# Shaping a Minibinder for HutD

The target is the HutD protein of Gordonia westfalica, or possibly one domain of it. Its binding site is a patch of β-strands and neighbouring loops, which the 85-residue helical binder meets mainly with its fourth helix. All structures and outcomes here are computed, and none comes from a binding measurement.

Target sequence: MSTMTHRVTRLRDIAETPWRNGAGRTRRIATVGGDDGPDWTLSLANIDATGPFSTFDGLERVALVVGADPLILTVDGDARHLDSLDRVRFAGESVVDATLTRGPTMLLNLMVRRDAGTGELTLQHTHGDAVLDAVEGAAWVLLSGSLTVGGETLAPFDTLSLEQGRLDVSGDSVLARVTIRAPYSTPTVRN

Starting binder: DELKKILFDLFKRYTGDEKKAEEAAEKMVEFFKENPKYLEKFMKMANNKDELVKEMFLLHLSKIMIKAMEKDEDLEDLLAEFFKN

Computed backbone of the complex, before any changes:
Amino acid sequence: MSTMTHRVTRLRDIAETPWRNGAGRTRRIATVGGDDGPDWTLSLANIDATGPFSTFDGLERVALVVGADPLILTVDGDARHLDSLDRVRFAGESVVDATLTRGPTMLLNLMVRRDAGTGELTLQHTHGDAVLDAVEGAAWVLLSGSLTVGGETLAPFDTLSLEQGRLDVSGDSVLARVTIRAPYSTPTVRN
Amino acid sequence: DELKKILFDLFKRYTGDEKKAEEAAEKMVEFFKENPKYLEKFMKMANNKDELVKEMFLLHLSKIMIKAMEKDEDLEDLLAEFFKN
């Protein structure tokens, strides 16, 4: 009988890194690596003030507004108005400025090396007993409510990760589901 | 009728557009008639005692409906994915 393995990453156990410009703070929830550095990273950014984002060559970014307050992301001069639970995709090389219109907010950021695949941030909900599944790996960030797995109860912004299979959970929750879809280049030699 | 009014009020709240809200409500009623298990999930989440869970769930549903109505996408597939799990 195979043993399903999951991991809970507690936000409170993650060190917060202030941005060099003082406009925000970041906690790196996950770093999943290949041989030459990470294939993708997941982070929670607190955006405290209007200001620019750093650039990241070779990466594609997906951001989800997980705070209650909106923001404008100006990406290479193109303003994108984002409310809570809006998503945006942009190149890591893009020049990005965040403008706060109502107050501080939070972004969940997924950055994926382009040759490692395409990242997806989607919303998922649970009510009572539920099953979470992953085929090629998934992570779930608790945005609201509660989620219990294996006797552990997650607090908001704790993250559950699973490499494959199905996992029984319970609770009423809103989750951000993180997956990486393999690059368009199939079949492989072994198929 | 009662479900349609609830959905209309919901979508009007998030769209501010009476025509869009009516259309969305009609489409959701049809979807729930064919998927009663998803109606049960909707009612439980829409009346959830945790206000943040309720508000986030309803906000997400409204965004899905607005996007589906603005694009030529299969509404039933989008809603099934939304209510899955």
């Amino acid at each position: 009988m195979s043993t399903m393995t999951h991991r809970v990453t507690r936000l409170r156990d993650i060190a917060e890194t202030p941005w060099r410009n003082g406009a925000g703070r970041t906690r790196r929830i996950a770093t999943v690596g290949g041989d030459d550095g990470p294939d993708w990273t997941l982070s929670l950014a607190n955006i405290d003030a209007t200001g620019p984002f750093s650039t990241f060559d070779g990466l594609e970014r997906v951001a989800l507004v997980v705070g209650a307050d909106p923001l404008i992301l100006t990406v290479d001069g193109d303003a994108r108005h984002l409310d809570s639970l809006d998503r945006v995709r942009f190149a890591g090389e893009s020049v990005v400025d965040a403008t706060l219109t109502r107050g501080p907010t939070m972004l969940l950021n997924l950055m994926v090396r382009r040759d490692a695949g395409t990242g997806e941030l989607t919303l998922q909900h649970t009510h009572g007993d539920a099953v979470l599944d992953a085929v090629e790996g998934a992570a779930w960030v608790l945005l609201s409510g509660s989620l219990t797995v294996g006797g552990e109860t997650l607090a908001p912004f704790d993250t559950l990760s699973l490499e494959q299979g199905r996992l029984d959970v319970s609770g009423d929750s809103v989750l951000a589901r993180v997956t990486i879809r393999a690059p368009y280049s199939t079949p492989t030699v072994r198929n | 009728d009662e479900l349609k009014k609830i959905l209309f009020d919901l979508f009007k709240r998030y769209t501010g557009d009476e025509k869009k809200a009516e259309e969305a409500a009609e489409k959701m009623v049809e979807f729930f008639k064919e998927n009663p298990k998803y109606l049960e999930k909707f009612m439980k989440m829409a009346n959830n005692k945790d206000e943040l869970v309720k508000e986030m769930f309803l906000l997400h549903l409204s965004k899905i409906m607005i996007k589906a109505m603005e694009k030529d996408e299969d509404l039933e597939d989008l809603l099934a994915e939304f209510f899955k799990n």

Mutations are always in the binder. Each design is built on and compared with the current lead, the best design so far, which at first is the starting binder.

## 1. Val53Thr

Val53, in helix 4, packs against the target's Ser144. The modelled interface after Val53Thr is plausibly far less stable, and the mutation is dropped.

No reliable bound arrangement emerges. Threonine has valine's shape with a hydroxyl in place of a methyl, so the loss suggests that this position needs a nonpolar surface.

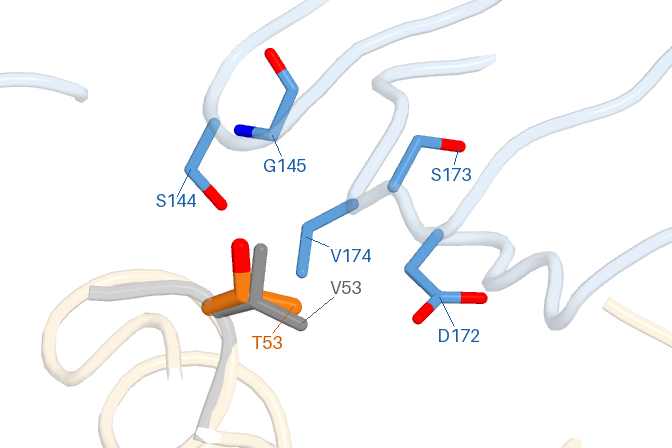
Val53Thr overlaid on the earlier pose near target Ser144 and Val174, with the old side chain gray, the new one orange and target residues blue. Here and below, any dashes link polar atoms that lie close in one sampled model; some don't hold up in repeat predictions, and the text doesn't count them.

## 2. Val53Leu

The same valine, resting on target Ser144, now becomes leucine. With Val53Leu in place, predicted binding rises, and this design becomes the current lead.

Leu53 keeps that contact and extends to the target's Gly145, Asp172, Ser173 and Val174. The longer nonpolar side chain probably fills space that valine leaves empty.

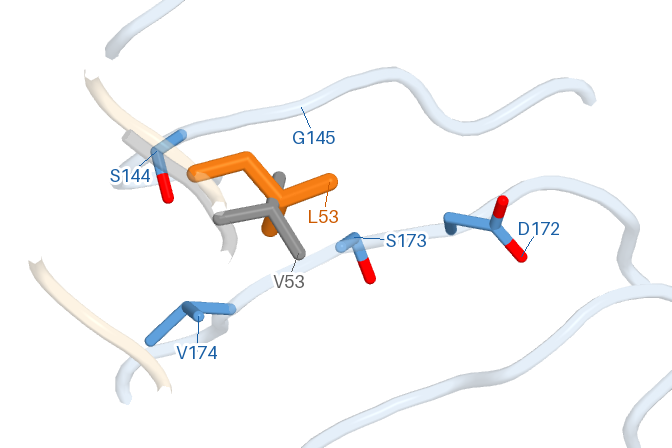
Val53Leu with target Ser144, Gly145, Asp172, Ser173 and Val174.

## 3. His60Phe

His60, further along helix 4, packs against target Leu123 and His125 and hydrogen-bonds to the latter. On this prediction, His60Phe would make binding weaker, so histidine stays.

Phe60 touches only Leu123. The binder gains backbone hydrogen bonds from Leu53 and Phe82 and loses some packing elsewhere. The likeliest cost is position 60's lost hold on target His125, to which a phenyl ring cannot offer histidine's hydrogen bond.

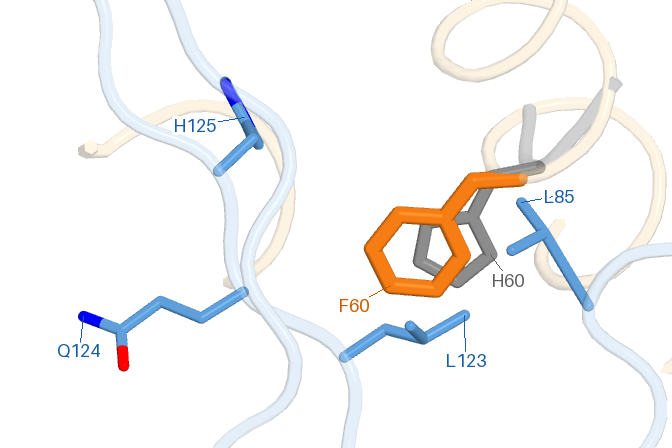
His60Phe with target Leu85, Leu123, Gln124 and His125.

## 4. Leu52Ile + Leu59Pro

Both leucines lie in helix 4, Leu52 against target Ser144 and Leu59 against target Ser84 and Leu85. Predicted affinity worsens sharply with Leu52Ile + Leu59Pro, and the pair is discarded.

The model cannot place this binder with confidence. Proline lacks the backbone NH that a helix needs, making it the likelier culprit, although neither mutation is tested alone.

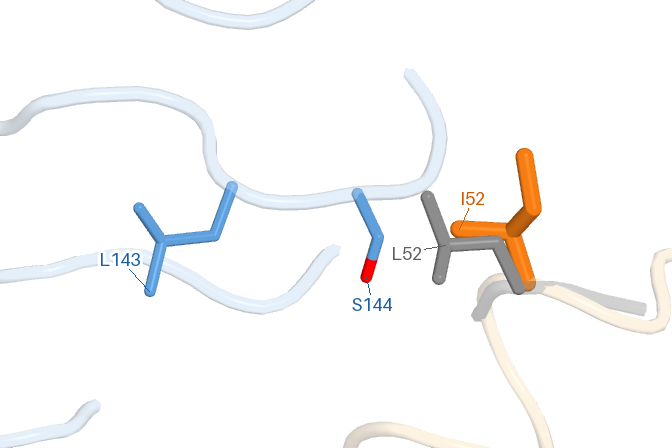
Leu52Ile overlaid on the earlier pose, beside target Leu143 and Ser144.

## 5. Met56Leu + Leu59Tyr + Lys63His

Along helix 4, Met56 touches target Leu143 and Val174, and Leu59 touches Ser84 and Leu85. Lys63 packs on target Leu85, hydrogen-bonds to the Ser84 backbone and forms a salt bridge with Asp86. Against the target, Met56Leu + Leu59Tyr + Lys63His is expected to make a much worse binder, and the current lead stands.

The docking is uncertain. Branching at 56, bulk at 59 and loss of charge at 63 could each contribute.

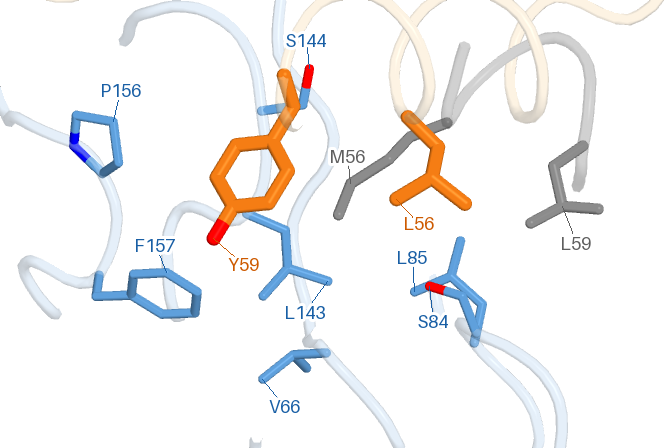
Met56Leu and Leu59Tyr amid target Val66, Ser84, Leu85, Leu143 and Ser144.

## 6. Asp50Tyr + His60Asn

Asp50, in a loop, grazes target Gly145, while His60 contacts target Leu123 and His125. The computed interface after Asp50Tyr + His60Asn is plausibly much less stable, and neither mutation is kept.

No dependable complex is predicted. Asparagine can form hydrogen bonds but may be too small to replace the ring's packing; the bulky tyrosine in the loop could also be responsible.

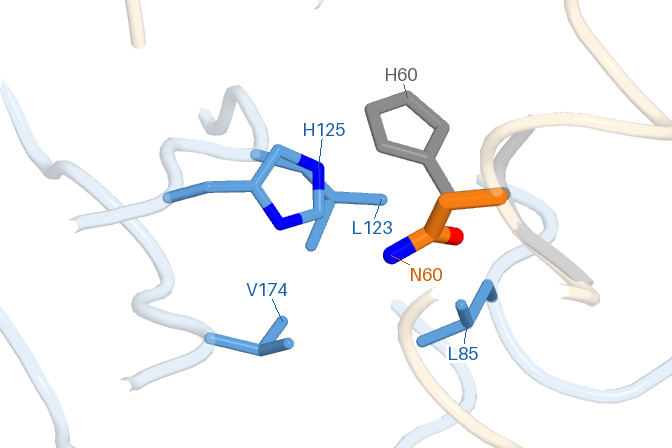
His60Asn overlaid on the earlier pose, near target Leu85, Leu123, His125 and Val174.

## 7. His60Tyr

His60, with its packing on target Leu123 and hydrogen bond to His125, is now replaced by tyrosine. With His60Tyr in place, modelled binding rises, giving a new current lead.

Tyr60 lies against target Leu123, Gln124 and His125 and hydrogen-bonds to the Leu123 backbone. The binder's Phe82 also gains a backbone hydrogen bond to His125, but it does so with Phe60 too. Since tyrosine differs from phenylalanine only by a hydroxyl, that group probably anchors the ring along the strand.

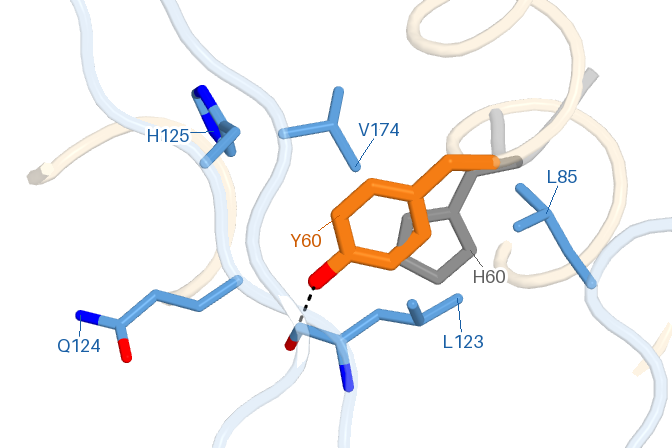
His60Tyr with target Leu85, Leu123, Gln124, His125 and Val174.

## 8. Met56Lys

In the current lead, Met56 nestles among target Leu85, Leu143, Ser144 and Val174. On this prediction, Met56Lys would make binding far weaker, so methionine remains.

The binder finds no convincing position on the target. Lysine is similarly long and flexible, but burying its charge in a largely hydrophobic patch is probably costly.

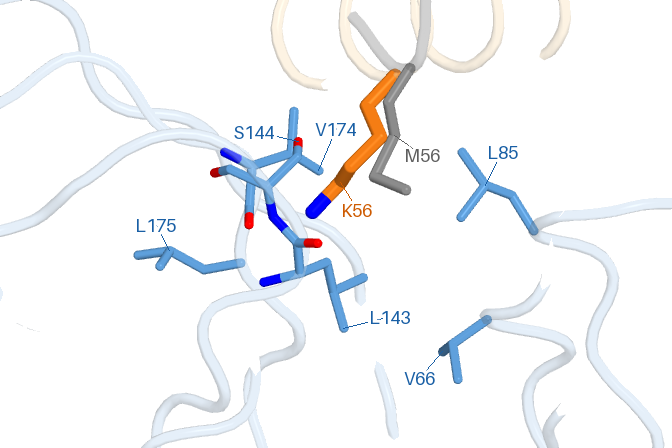
Met56Lys overlaid on the earlier pose, among target Val66, Leu85, Leu143 and Val174.

## 9. Tyr60Trp

Tyr60 covers target Leu123 to His125 and bonds to the Leu123 backbone. Predicted affinity is roughly maintained with Tyr60Trp, and the current lead keeps its tyrosine.

Trp60 loses the hydrogen bond but retains the packing and also reaches target Leu85 and Val174. The wider hydrophobic contact may offset the missing bond.

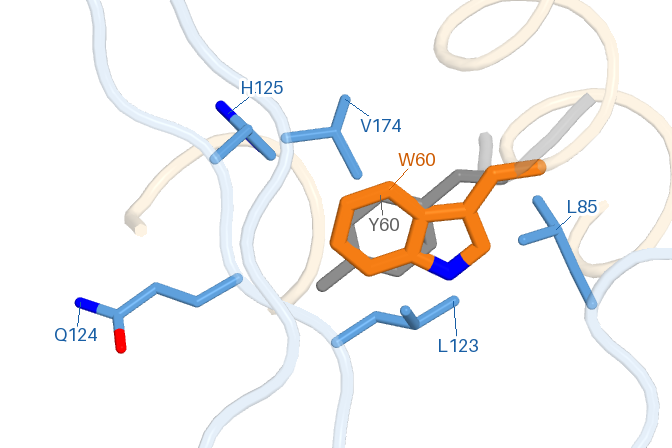
Tyr60Trp with target Leu85, Leu123, Gln124, His125 and Val174.

## 10. Lys63Tyr

Lys63 lies across target Leu85, bonding to the Ser84 backbone and pairing with Asp86. Against the target, Lys63Tyr makes for a far worse predicted binder and is rejected.

No well-defined binding mode remains. Tyrosine cannot form the salt bridge, so a flexible, positive side chain appears important here, which is also consistent with design 5.

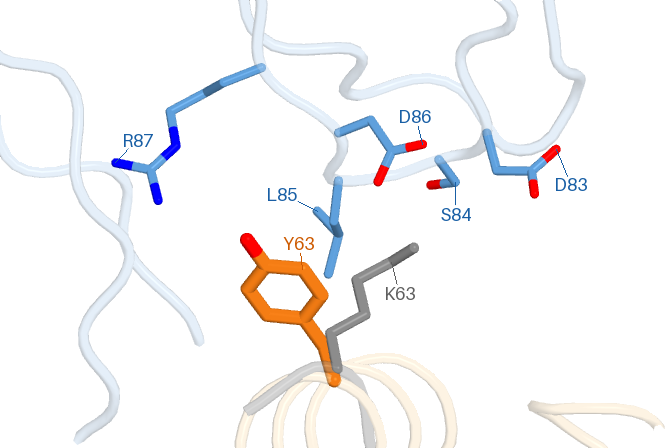
Lys63Tyr overlaid on the earlier pose, beside target Ser84, Leu85, Asp86 and Arg87.

## 11. Asn48Tyr + Lys84Arg + Asn85Met

The binder's loop residue Asn48 hydrogen-bonds to target Asp172. At the binder's C-terminus, Lys84 has no lasting contact, and Asn85 brushes target His125, Thr126 and Ala130. The predicted interface after Asn48Tyr + Lys84Arg + Asn85Met is plausibly far less stable, and the set is dropped.

The placement is unreliable. Disrupting the Asn48 hydrogen bond is a reasonable explanation, but the terminal mutations cannot be excluded.

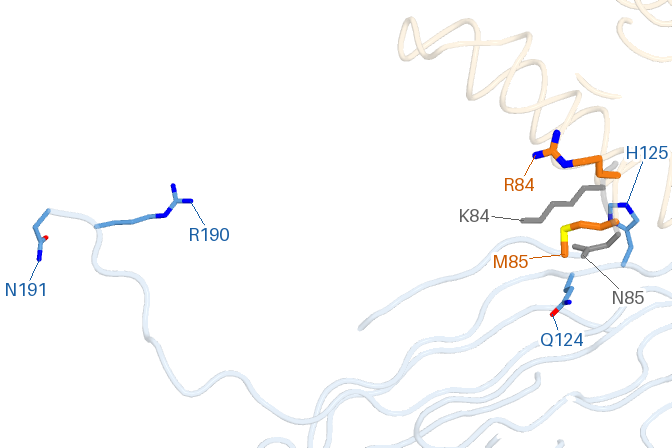
Asn85Met and Lys84Arg near target Gln124, His125, Arg190 and Asn191.

## 12. Met28Thr + Val29Ala + Lys44Ala

Met28 and Val29, in helix 2, make no steady contact with the target, whereas Lys44, in helix 3, packs on target His127. With Met28Thr + Val29Ala + Lys44Ala in place, computed binding rises, and all three enter the current lead.

Thr28 and Ala29 stay off the interface. Ala44 still touches His127, and the binder's Met45 now joins it. Smaller side chains may let the helices settle differently, but no single mutation can be credited.

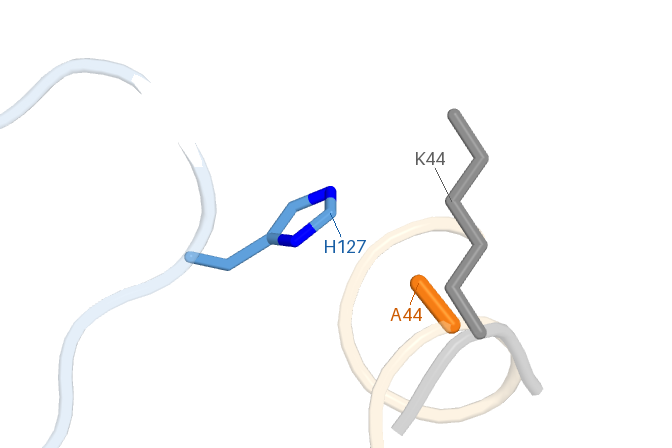
Lys44Ala beside target His127.

## 13. Tyr38Lys + Asp72Gly

Neither Tyr38, in helix 3, nor Asp72, in a loop, has a persistent target contact. On this prediction, Tyr38Lys + Asp72Gly would make binding stronger, and the pair is carried forward.

The new residues also stay clear of the target, and Ala44 loosens from target His127. The contacts do not explain the gain, which may arise within the binder's own fold.

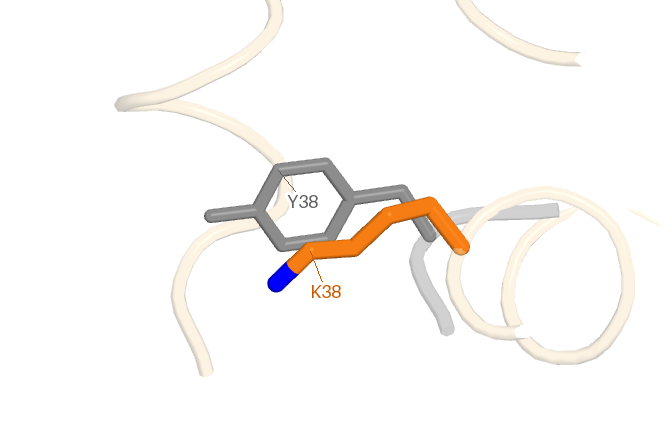
Tyr38Lys, with no target residue close enough to be drawn.

## 14. Leu39Glu + Leu52Asn + Ala80Glu

Leu39, in helix 3, and Ala80, in helix 5, lie outside the interface, while Leu52 packs on target Ser144. Expected affinity is about the same with Leu39Glu + Leu52Asn + Ala80Glu, so the current lead is unchanged.

Neither glutamate engages the target, and Asn52 only skims Ser144. Packing at 52 therefore seems dispensable, unless the other mutations compensate.

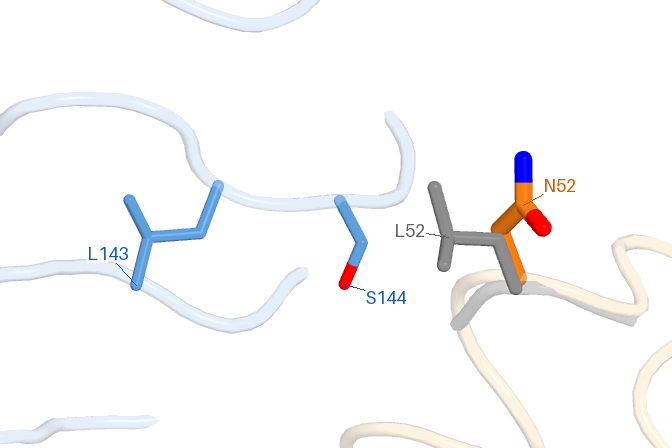
Leu52Asn beside target Leu143 and Ser144.

## 15. Ala44Leu + Phe57Leu + Phe82Leu

Ala44 lightly touches target His127. Phe57, in helix 4, and Phe82, in helix 5, both pack on target His125, to which the Phe82 backbone also hydrogen-bonds. Against the target, Ala44Leu + Phe57Leu + Phe82Leu is predicted to make a much worse binder and is not adopted.

Leu44 makes no steady contact, and Leu57 touches target His125 and Val174. Leu82 keeps the backbone bond but loses its packing, and Tyr60 loses its bond to target Leu123. Removing the aromatic rings around His125 plausibly loosens this region, though the individual effects are unresolved.

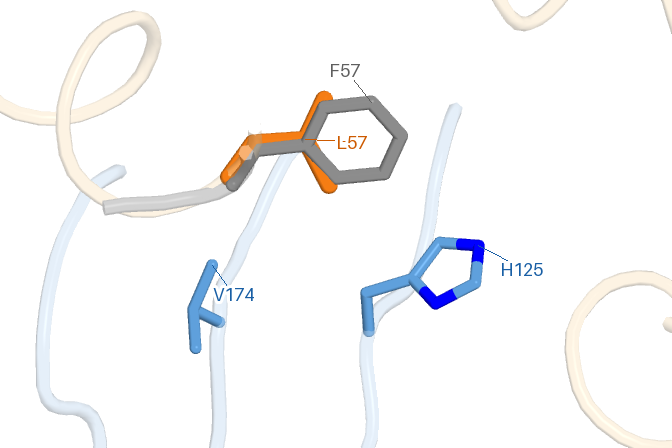
Phe57Leu with target His125 and Val174.

## What the target asks of a binder

The best overall is design 13, predicted to bind far better than the starting binder through a confidently modelled interface. It carries Met28Thr + Val29Ala + Tyr38Lys + Lys44Ala + Val53Leu + His60Tyr + Asp72Gly.

Final binder: DELKKILFDLFKRYTGDEKKAEEAAEKTAEFFKENPKKLEKFMAMANNKDELLKEMFLLYLSKIMIKAMEKGEDLEDLLAEFFKN

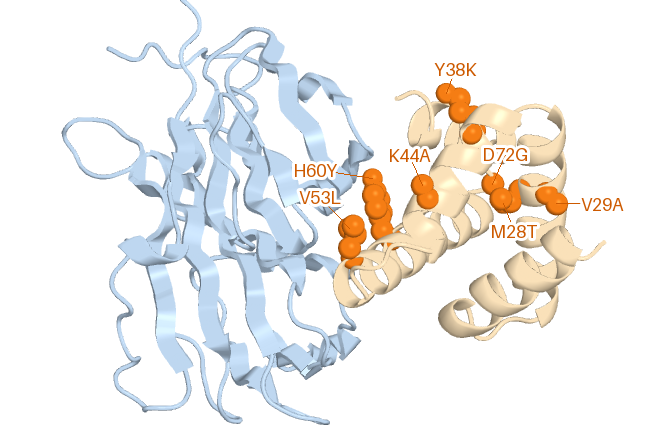
The final complex, with the target pale blue, the binder pale orange and side chains that differ from the start as orange spheres.

The predictions favor a largely nonpolar face on helix 4. Leucine at 53 spans target Ser144, Gly145, Asp172 and Ser173, while methionine at 56 suits the patch formed by Leu85, Leu143 and Val174. Position 60 does best with a large aromatic that lies along target Leu123 to His125, either tyrosine with its hydrogen bond or tryptophan with its broader packing. Beside these, Lys63 supplies a positive partner for target Asp86.

On weaker evidence, from grouped mutations, the predictions favor keeping the binder's Asn48 for target Asp172, Leu59 for Ser84 and Leu85, and Phe57 and Phe82 around His125. Position 52 appears more tolerant. They disfavor threonine at 53, a buried charge at 56, phenylalanine at 60, loss of the charge at 63 and, probably, proline within helix 4.